# Mutating a nanobody against a carboxymuconolactone decarboxylase family protein

An isoleucine on a helix near the target's C-terminus stood out at this site, its hydrocarbon side chain surrounded by framework and loop residues of the starting nanobody. The target was a carboxymuconolactone decarboxylase family protein from Paraburkholderia bannensis. All structures and outcomes here were computed, not measured.

Target sequence: MQISRMDAGSALISSLYGSSYQDALERLGEIAPHFRDLIVEVIAGTVYTRAQLDQRSRELVAIASLATLGHALPQLKVHVAGALALGWTRSEIVEVLTQVAMHAGFPAARNAIMAAAEVFEAQQILDHKVPQ

Starting nanobody: EVQLVESGGGLVQPGGSLRLSCAASDYLSNLLVVGWYRQAPGKGREFVAAIMGKLITYYADSVKGRFTISRDNSKNTVYLQMNSLRAEDTAVYYCAARRRGGGSRLYWGQGTQVTVSS

Numbering runs sequentially along each chain rather than by an antibody scheme. Each mutant was made from, and compared with, the best design so far, called the parent.

## Mutant 1: Arg98 to Leu

Benchmarked against the parent, Arg98 to Leu in CDR3 ranked higher for predicted binding. Arginine had hydrogen-bonded to target Gln124 and the Glu121 backbone. Leucine only grazed these residues, Ala122 and Ile125, but a compact nonpolar group may have suited the neighborhood of Ile125 better than a charge. This mutant became the parent.

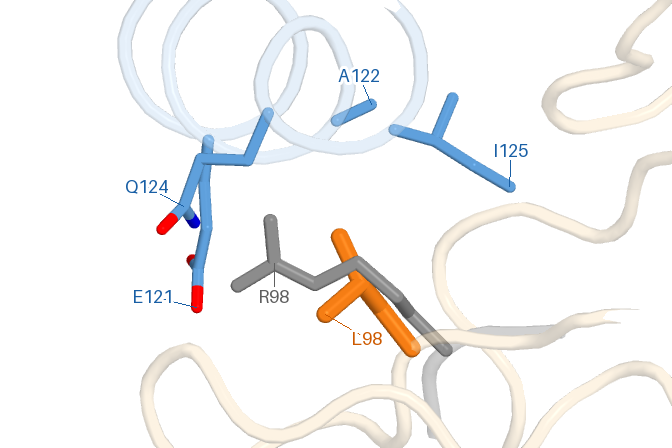
Arg98 to Leu beside target Glu121, Ala122, Gln124 and Ile125, with the old side chain gray, the new one orange and target residues blue. These views use one predicted model apiece and draw its polar contacts as dashes; a bond that most other predictions lack is treated as absent in the text.

## Mutant 2: Met52 to Arg

Met52 to Arg in CDR2 brought a steep decline in predicted affinity. Methionine had packed against target Glu118, Val119 and Ala122, whereas the mutant had no reliable docking position. Despite the nearby glutamate, this largely nonpolar patch probably could not accommodate a charged group.

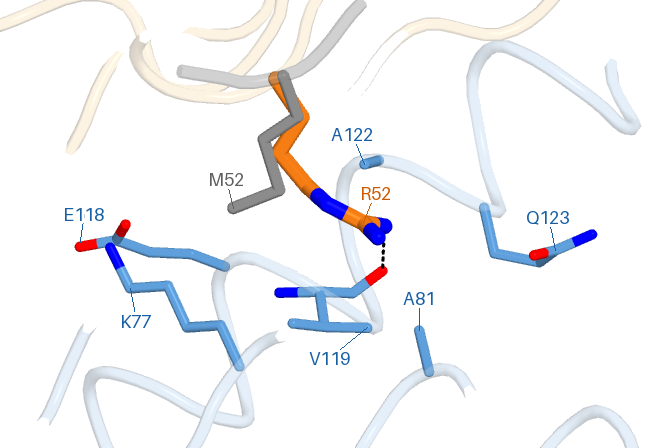
Met52 to Arg with target Lys77, Ala81, Glu118, Val119, Ala122 and Gln123.

## Mutant 3: Leu32 to Ala, Arg100 to Leu

With Leu32 to Ala in CDR1 and Arg100 to Leu in CDR3, the modelled grip loosened drastically, and no dependable complex emerged. Leu32 had covered target Glu118, Glu121 and Ala122, while Arg100 had formed a salt bridge with Glu118. Lost packing, lost charge pairing or both could have been responsible.

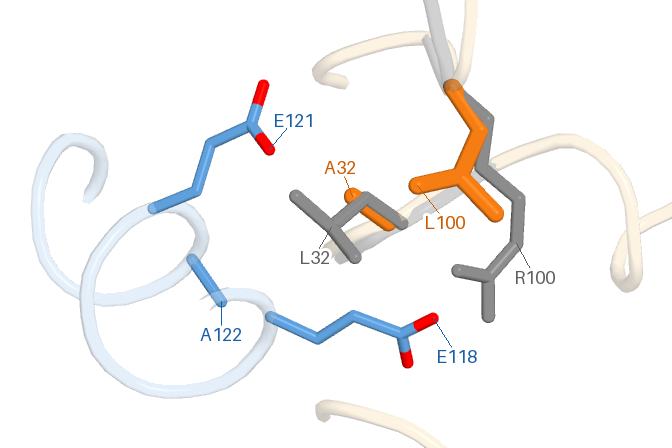
Leu32 to Ala and Arg100 to Leu, laid onto the parent's pose, with target Glu118, Glu121 and Ala122.

## Mutant 4: Gly35 to Leu, Ile56 to Leu

Combining Gly35 to Leu in CDR1 with Ile56 to Leu in CDR2 ranked far below the parent for predicted binding, leaving the pose uncertain. Gly35 had lain just within reach of target Ile125, and Ile56 had rested on Lys77, Val78 and Ala81. Crowding at 35 or altered branching at 56 might explain the loss.

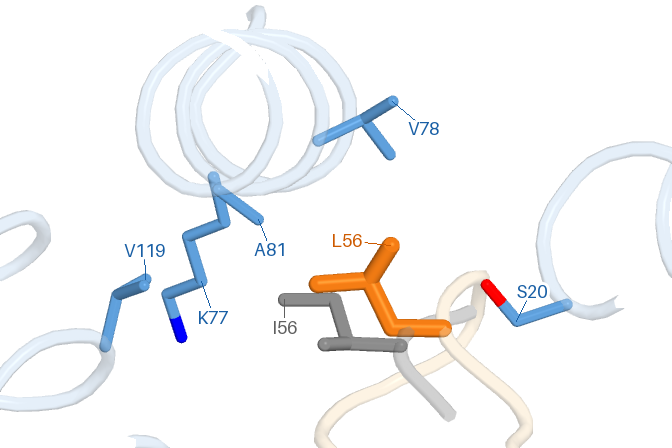
Ile56 to Leu with target Ser20, Lys77, Val78, Ala81 and Val119.

## Mutant 5: Leu55 to Thr

Predicted affinity fell sharply with Leu55 to Thr in CDR2, and the nanobody could not be placed convincingly. Leucine had lain against target Pro74 and Val78. Threonine, shorter and partly polar, was presumably a poor cover for these hydrophobic residues.

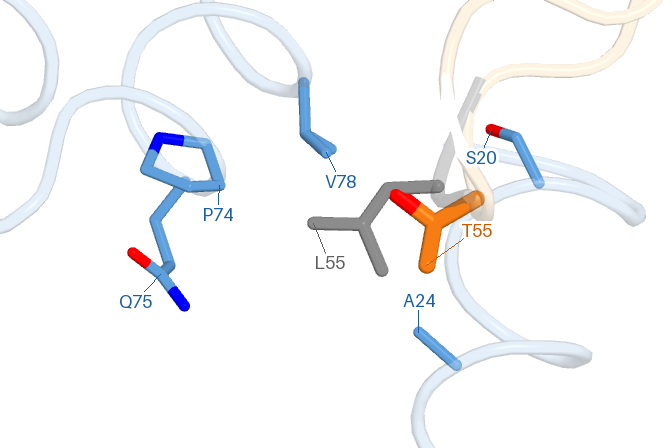
Leu55 to Thr, laid onto the parent's pose, with target Ser20, Ala24, Pro74, Gln75 and Val78.

## Mutant 6: Tyr58 to Trp

Tyr58 to Trp in CDR2 tightened the modelled grip. Both rings packed on target Leu126, and the nanobody's Thr57 lost its packing on Ser20, so no new contact explained the gain. The broader indole may have covered the leucine more fully. Trp58 was carried forward.

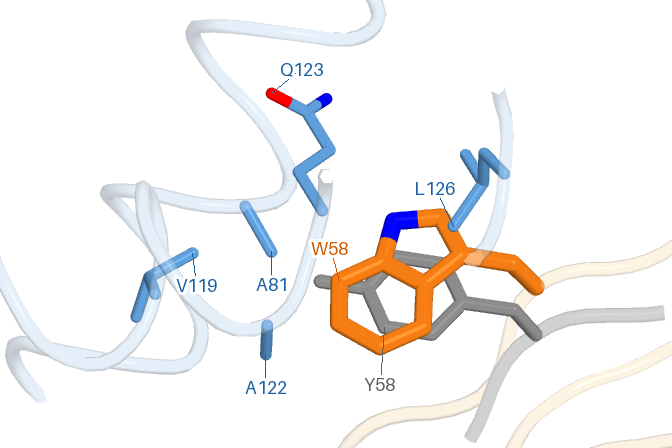
Tyr58 to Trp with target Ala81, Val119, Ala122, Gln123 and Leu126.

## Mutant 7: Leu32 to Tyr

Set against the parent, Leu32 to Tyr ranked much lower for predicted binding. Tyrosine kept target Glu118 but lost Glu121 and Ala122. The nanobody's Val33 and Phe47 also slipped off Ile125, and its Arg100 approached the like charge of target Lys77. The bulky ring apparently shifted the interface.

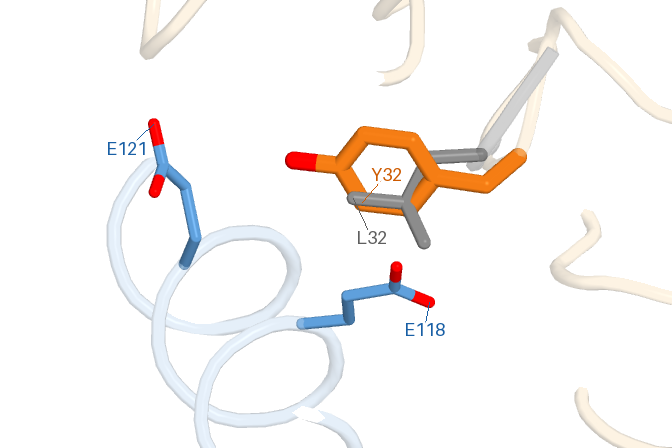
Leu32 to Tyr with target Glu118 and Glu121, the parent laid onto the new pose.

## Mutant 8: Leu98 to Phe

Leu98 to Phe produced a decline in predicted affinity. The ring packed on target Ile125, which leucine had only brushed. Although other contacts formed, the nanobody's Val33 lost Ile125, and its Tyr37 lost hydrogen bonds to the Ile125 and His128 backbone. Extra bulk seemingly displaced useful neighbors.

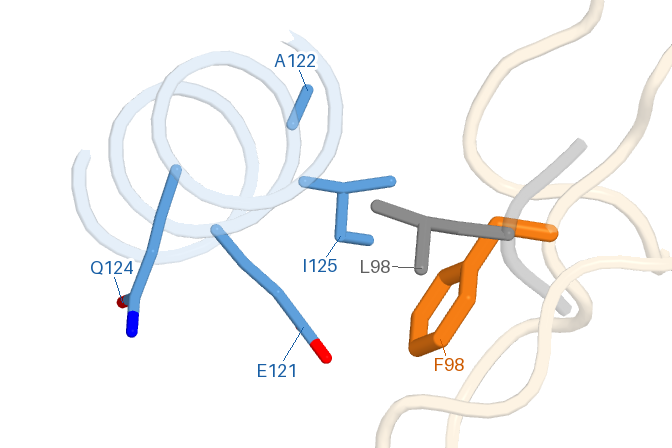
Leu98 to Phe with target Glu121, Ala122, Gln124 and Ile125.

## Mutant 9: Leu32 to Phe, Ala97 to Ser

The modelled grip loosened with Leu32 to Phe and, in CDR3, Ala97 to Ser. Phenylalanine held target Glu121 and Ala122 but lost Glu118, while serine, like alanine, scarcely reached Ile125. A poor aromatic fit at 32 would agree with the tyrosine result, though serine may have contributed.

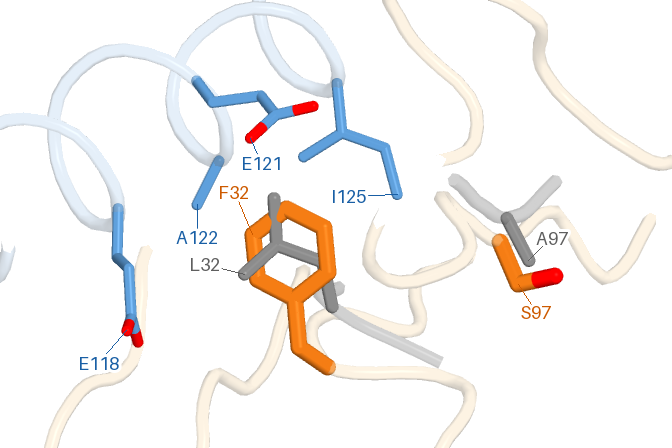
Leu32 to Phe and Ala97 to Ser with target Glu118, Glu121, Ala122 and Ile125.

## Mutant 10: Thr57 to Ser

Thr57 to Ser in CDR2 outranked the parent for predicted binding. Threonine had made only glancing contact with target Ser20, whereas serine hydrogen-bonded to the backbone of Ser19 and Ser20. The nanobody's Leu55 gained a backbone-to-backbone hydrogen bond with Tyr21, and its Tyr59 bonded to Ser19. Removing a methyl group perhaps let the chains settle together. Ser57 was retained.

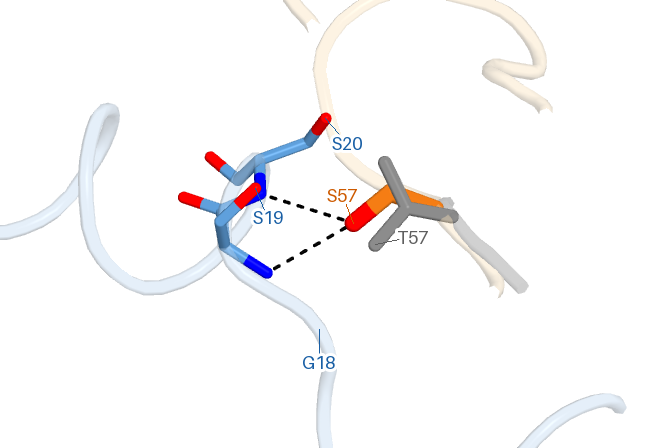
Thr57 to Ser with target Gly18, Ser19 and Ser20.

## Mutant 11: Ser57 to Phe, Tyr59 to Asn

Ser57 to Phe with Tyr59 to Asn, both in CDR2, left predicted affinity about level. Phenylalanine replaced serine's hydrogen bonds with packing on target Ser20 and Tyr21, while asparagine gave up tyrosine's contacts with Ser19. New packing may have offset lost bonds. The parent stayed unchanged.

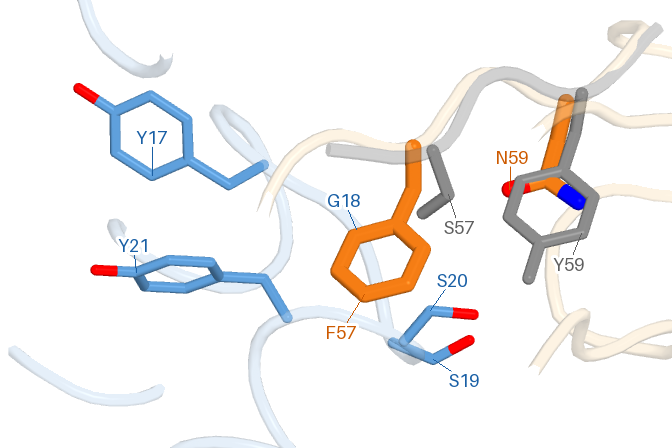
Ser57 to Phe and Tyr59 to Asn with target Tyr17, Gly18, Ser19, Ser20 and Tyr21.

## Mutant 12: Leu55 to Arg

Leu55 to Arg weakened the modelled grip. Arginine still reached target Val78 but lost Pro74 and the backbone bond with Tyr21. Its long aliphatic stem may have partly imitated leucine, as threonine could not.

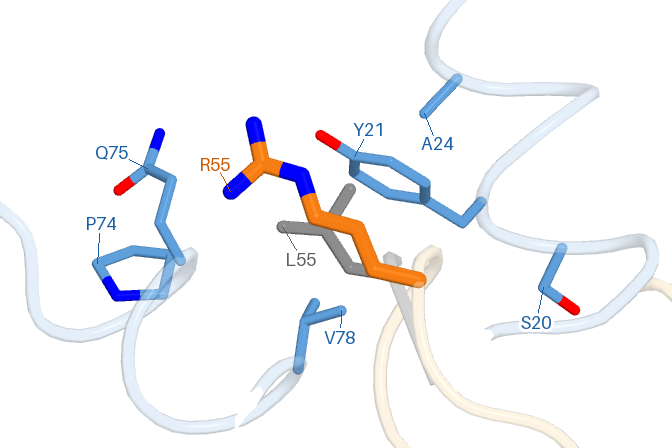
Leu55 to Arg with target Ser20, Tyr21, Ala24, Pro74, Gln75 and Val78.

## Mutant 13: Ile51 to Glu, Tyr59 to Thr

Together, Ile51 to Glu and Tyr59 to Thr in CDR2 ranked above the parent for predicted binding. Glutamate packed against and hydrogen-bonded to target Ser20, which isoleucine had hardly met. Threonine surrendered tyrosine's bond and packing with Ser19. A carboxylate suits a serine hydroxyl, but neither mutation was tested alone. Both were carried forward.

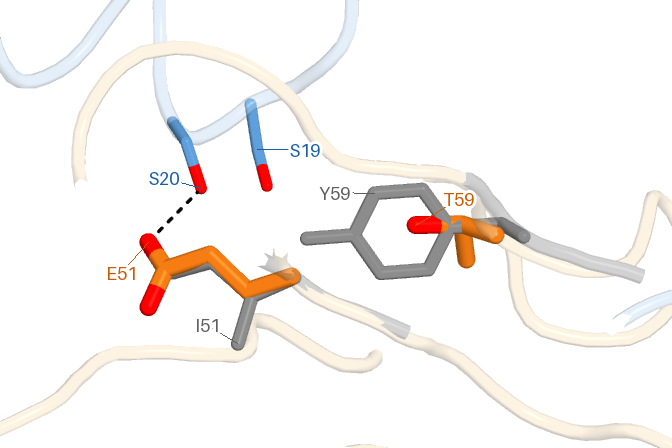
Ile51 to Glu and Tyr59 to Thr with target Ser19 and Ser20.

## Mutant 14: Lys54 to Glu

Lys54 to Glu in CDR2 made no appreciable difference to predicted affinity. Both residues skimmed target Ser20 and Ala24, and glutamate neared Arg27 without forming a salt bridge. The position was probably too peripheral for charge to matter, and Lys54 remained.

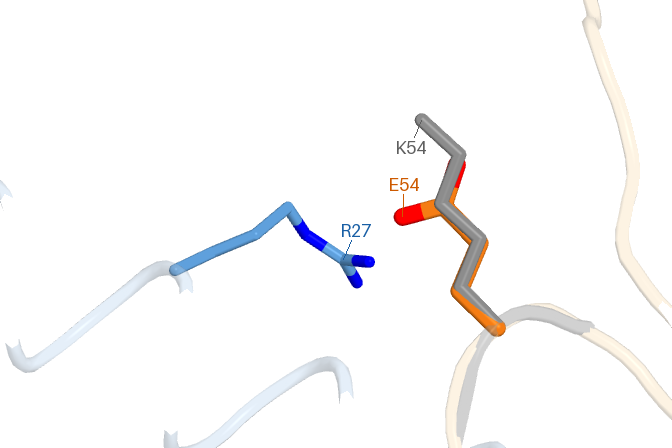
Lys54 to Glu with target Arg27.

## Mutant 15: Ala50 to Trp, Met52 to His

The modelled grip slackened severely with Ala50 to Trp and Met52 to His in CDR2, and no trustworthy pose remained. Alanine had sat against target Ile125, probably leaving little room for an indole. Histidine, rigid and polar, may also have failed to replace methionine on Glu118, Val119 and Ala122.

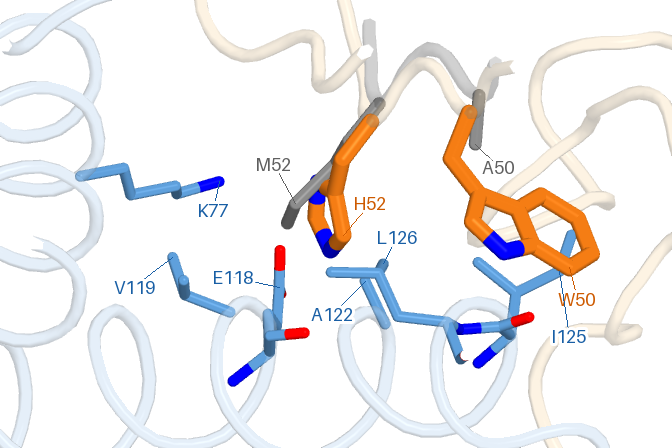
Ala50 to Trp and Met52 to His, laid onto the parent's pose, with target Lys77, Glu118, Val119, Ala122, Ile125 and Leu126.

## Mutant 16: Arg105 to Tyr

Arg105 to Tyr in CDR3 ranked roughly equal to the parent for predicted binding. Neither side chain made lasting contact with the target, which plausibly explained the indifference. The mutation was not kept.

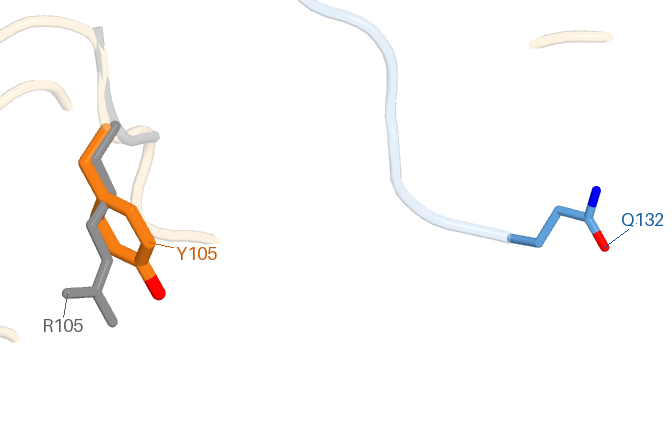
Arg105 to Tyr with target Gln132.

## Mutant 17: Ile56 to Val, Trp58 to Tyr

Ile56 to Val with Trp58 to Tyr caused a large drop in predicted affinity. Valine still met target Lys77 and Val78, but tyrosine kept only Leu126, losing Gln123, and the nanobody's Glu51 disengaged from Ser20. The reversal at 58 undid an earlier gain, while valine's share remained unknown.

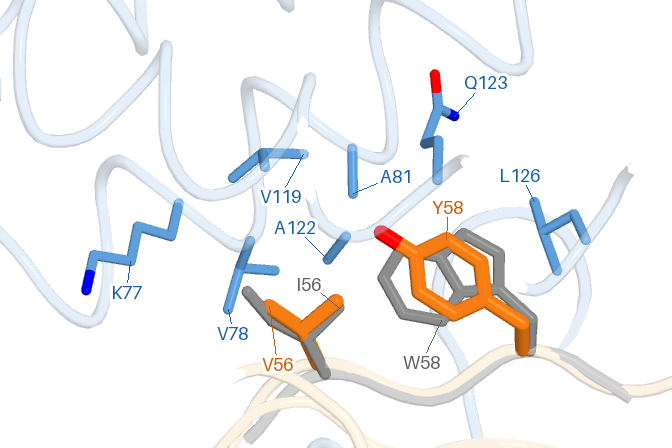
Ile56 to Val and Trp58 to Tyr with target Lys77, Val78, Ala81, Val119, Ala122, Gln123 and Leu126.

## What the target wants from a binder

The best design was mutant 13, carrying Glu51, Ser57, Trp58, Thr59 and Leu98. It ranked far above the start for predicted binding, with a confidently modelled interface.

Final nanobody: EVQLVESGGGLVQPGGSLRLSCAASDYLSNLLVVGWYRQAPGKGREFVAAEMGKLISWTADSVKGRFTISRDNSKNTVYLQMNSLRAEDTAVYYCAALRRGGGSRLYWGQGTQVTVSS

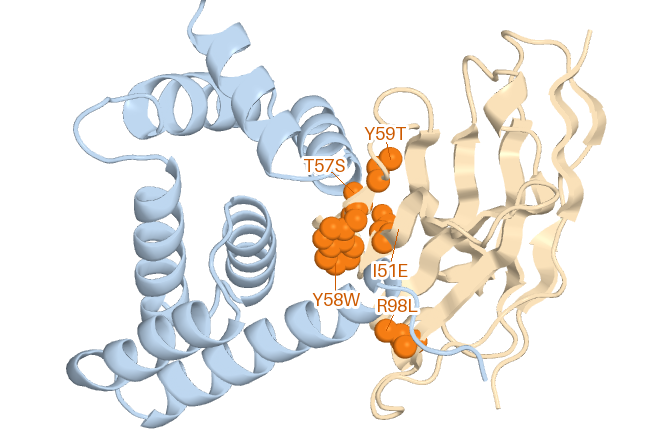
The final complex, with the target pale blue, the nanobody pale orange and side chains differing from the start as orange spheres.

The predictions favored closely fitted nonpolar side chains along the target helix from Glu118 to Leu126: leucine at nanobody positions 32 and 98, methionine at 52 and tryptophan at 58. Val33, Tyr37, Phe47, Ala50 and Leu106 enclosed target Ile125, with Tyr37 also hydrogen-bonding to the backbone there. On the target surface formed by Pro74, Lys77 and Val78, the preferred partners were Leu55 and Ile56, though 56 was never varied alone.

Polar contacts completed the interface. Nanobody Ser57 and Glu51 hydrogen-bonded to the target's Ser19–Ser20 segment, although a mutant with Phe57 and Asn59 had fared about as well as its parent. Arg100 paired with target Glu118, while positions 54 and 105 tolerated the changes tried.

The predictions argued against aromatic rings at 32 and 98, arginine at 52, and polar or charged replacements at 55. Added bulk at 35 or 50 was also suspect, on the weaker evidence of double mutants.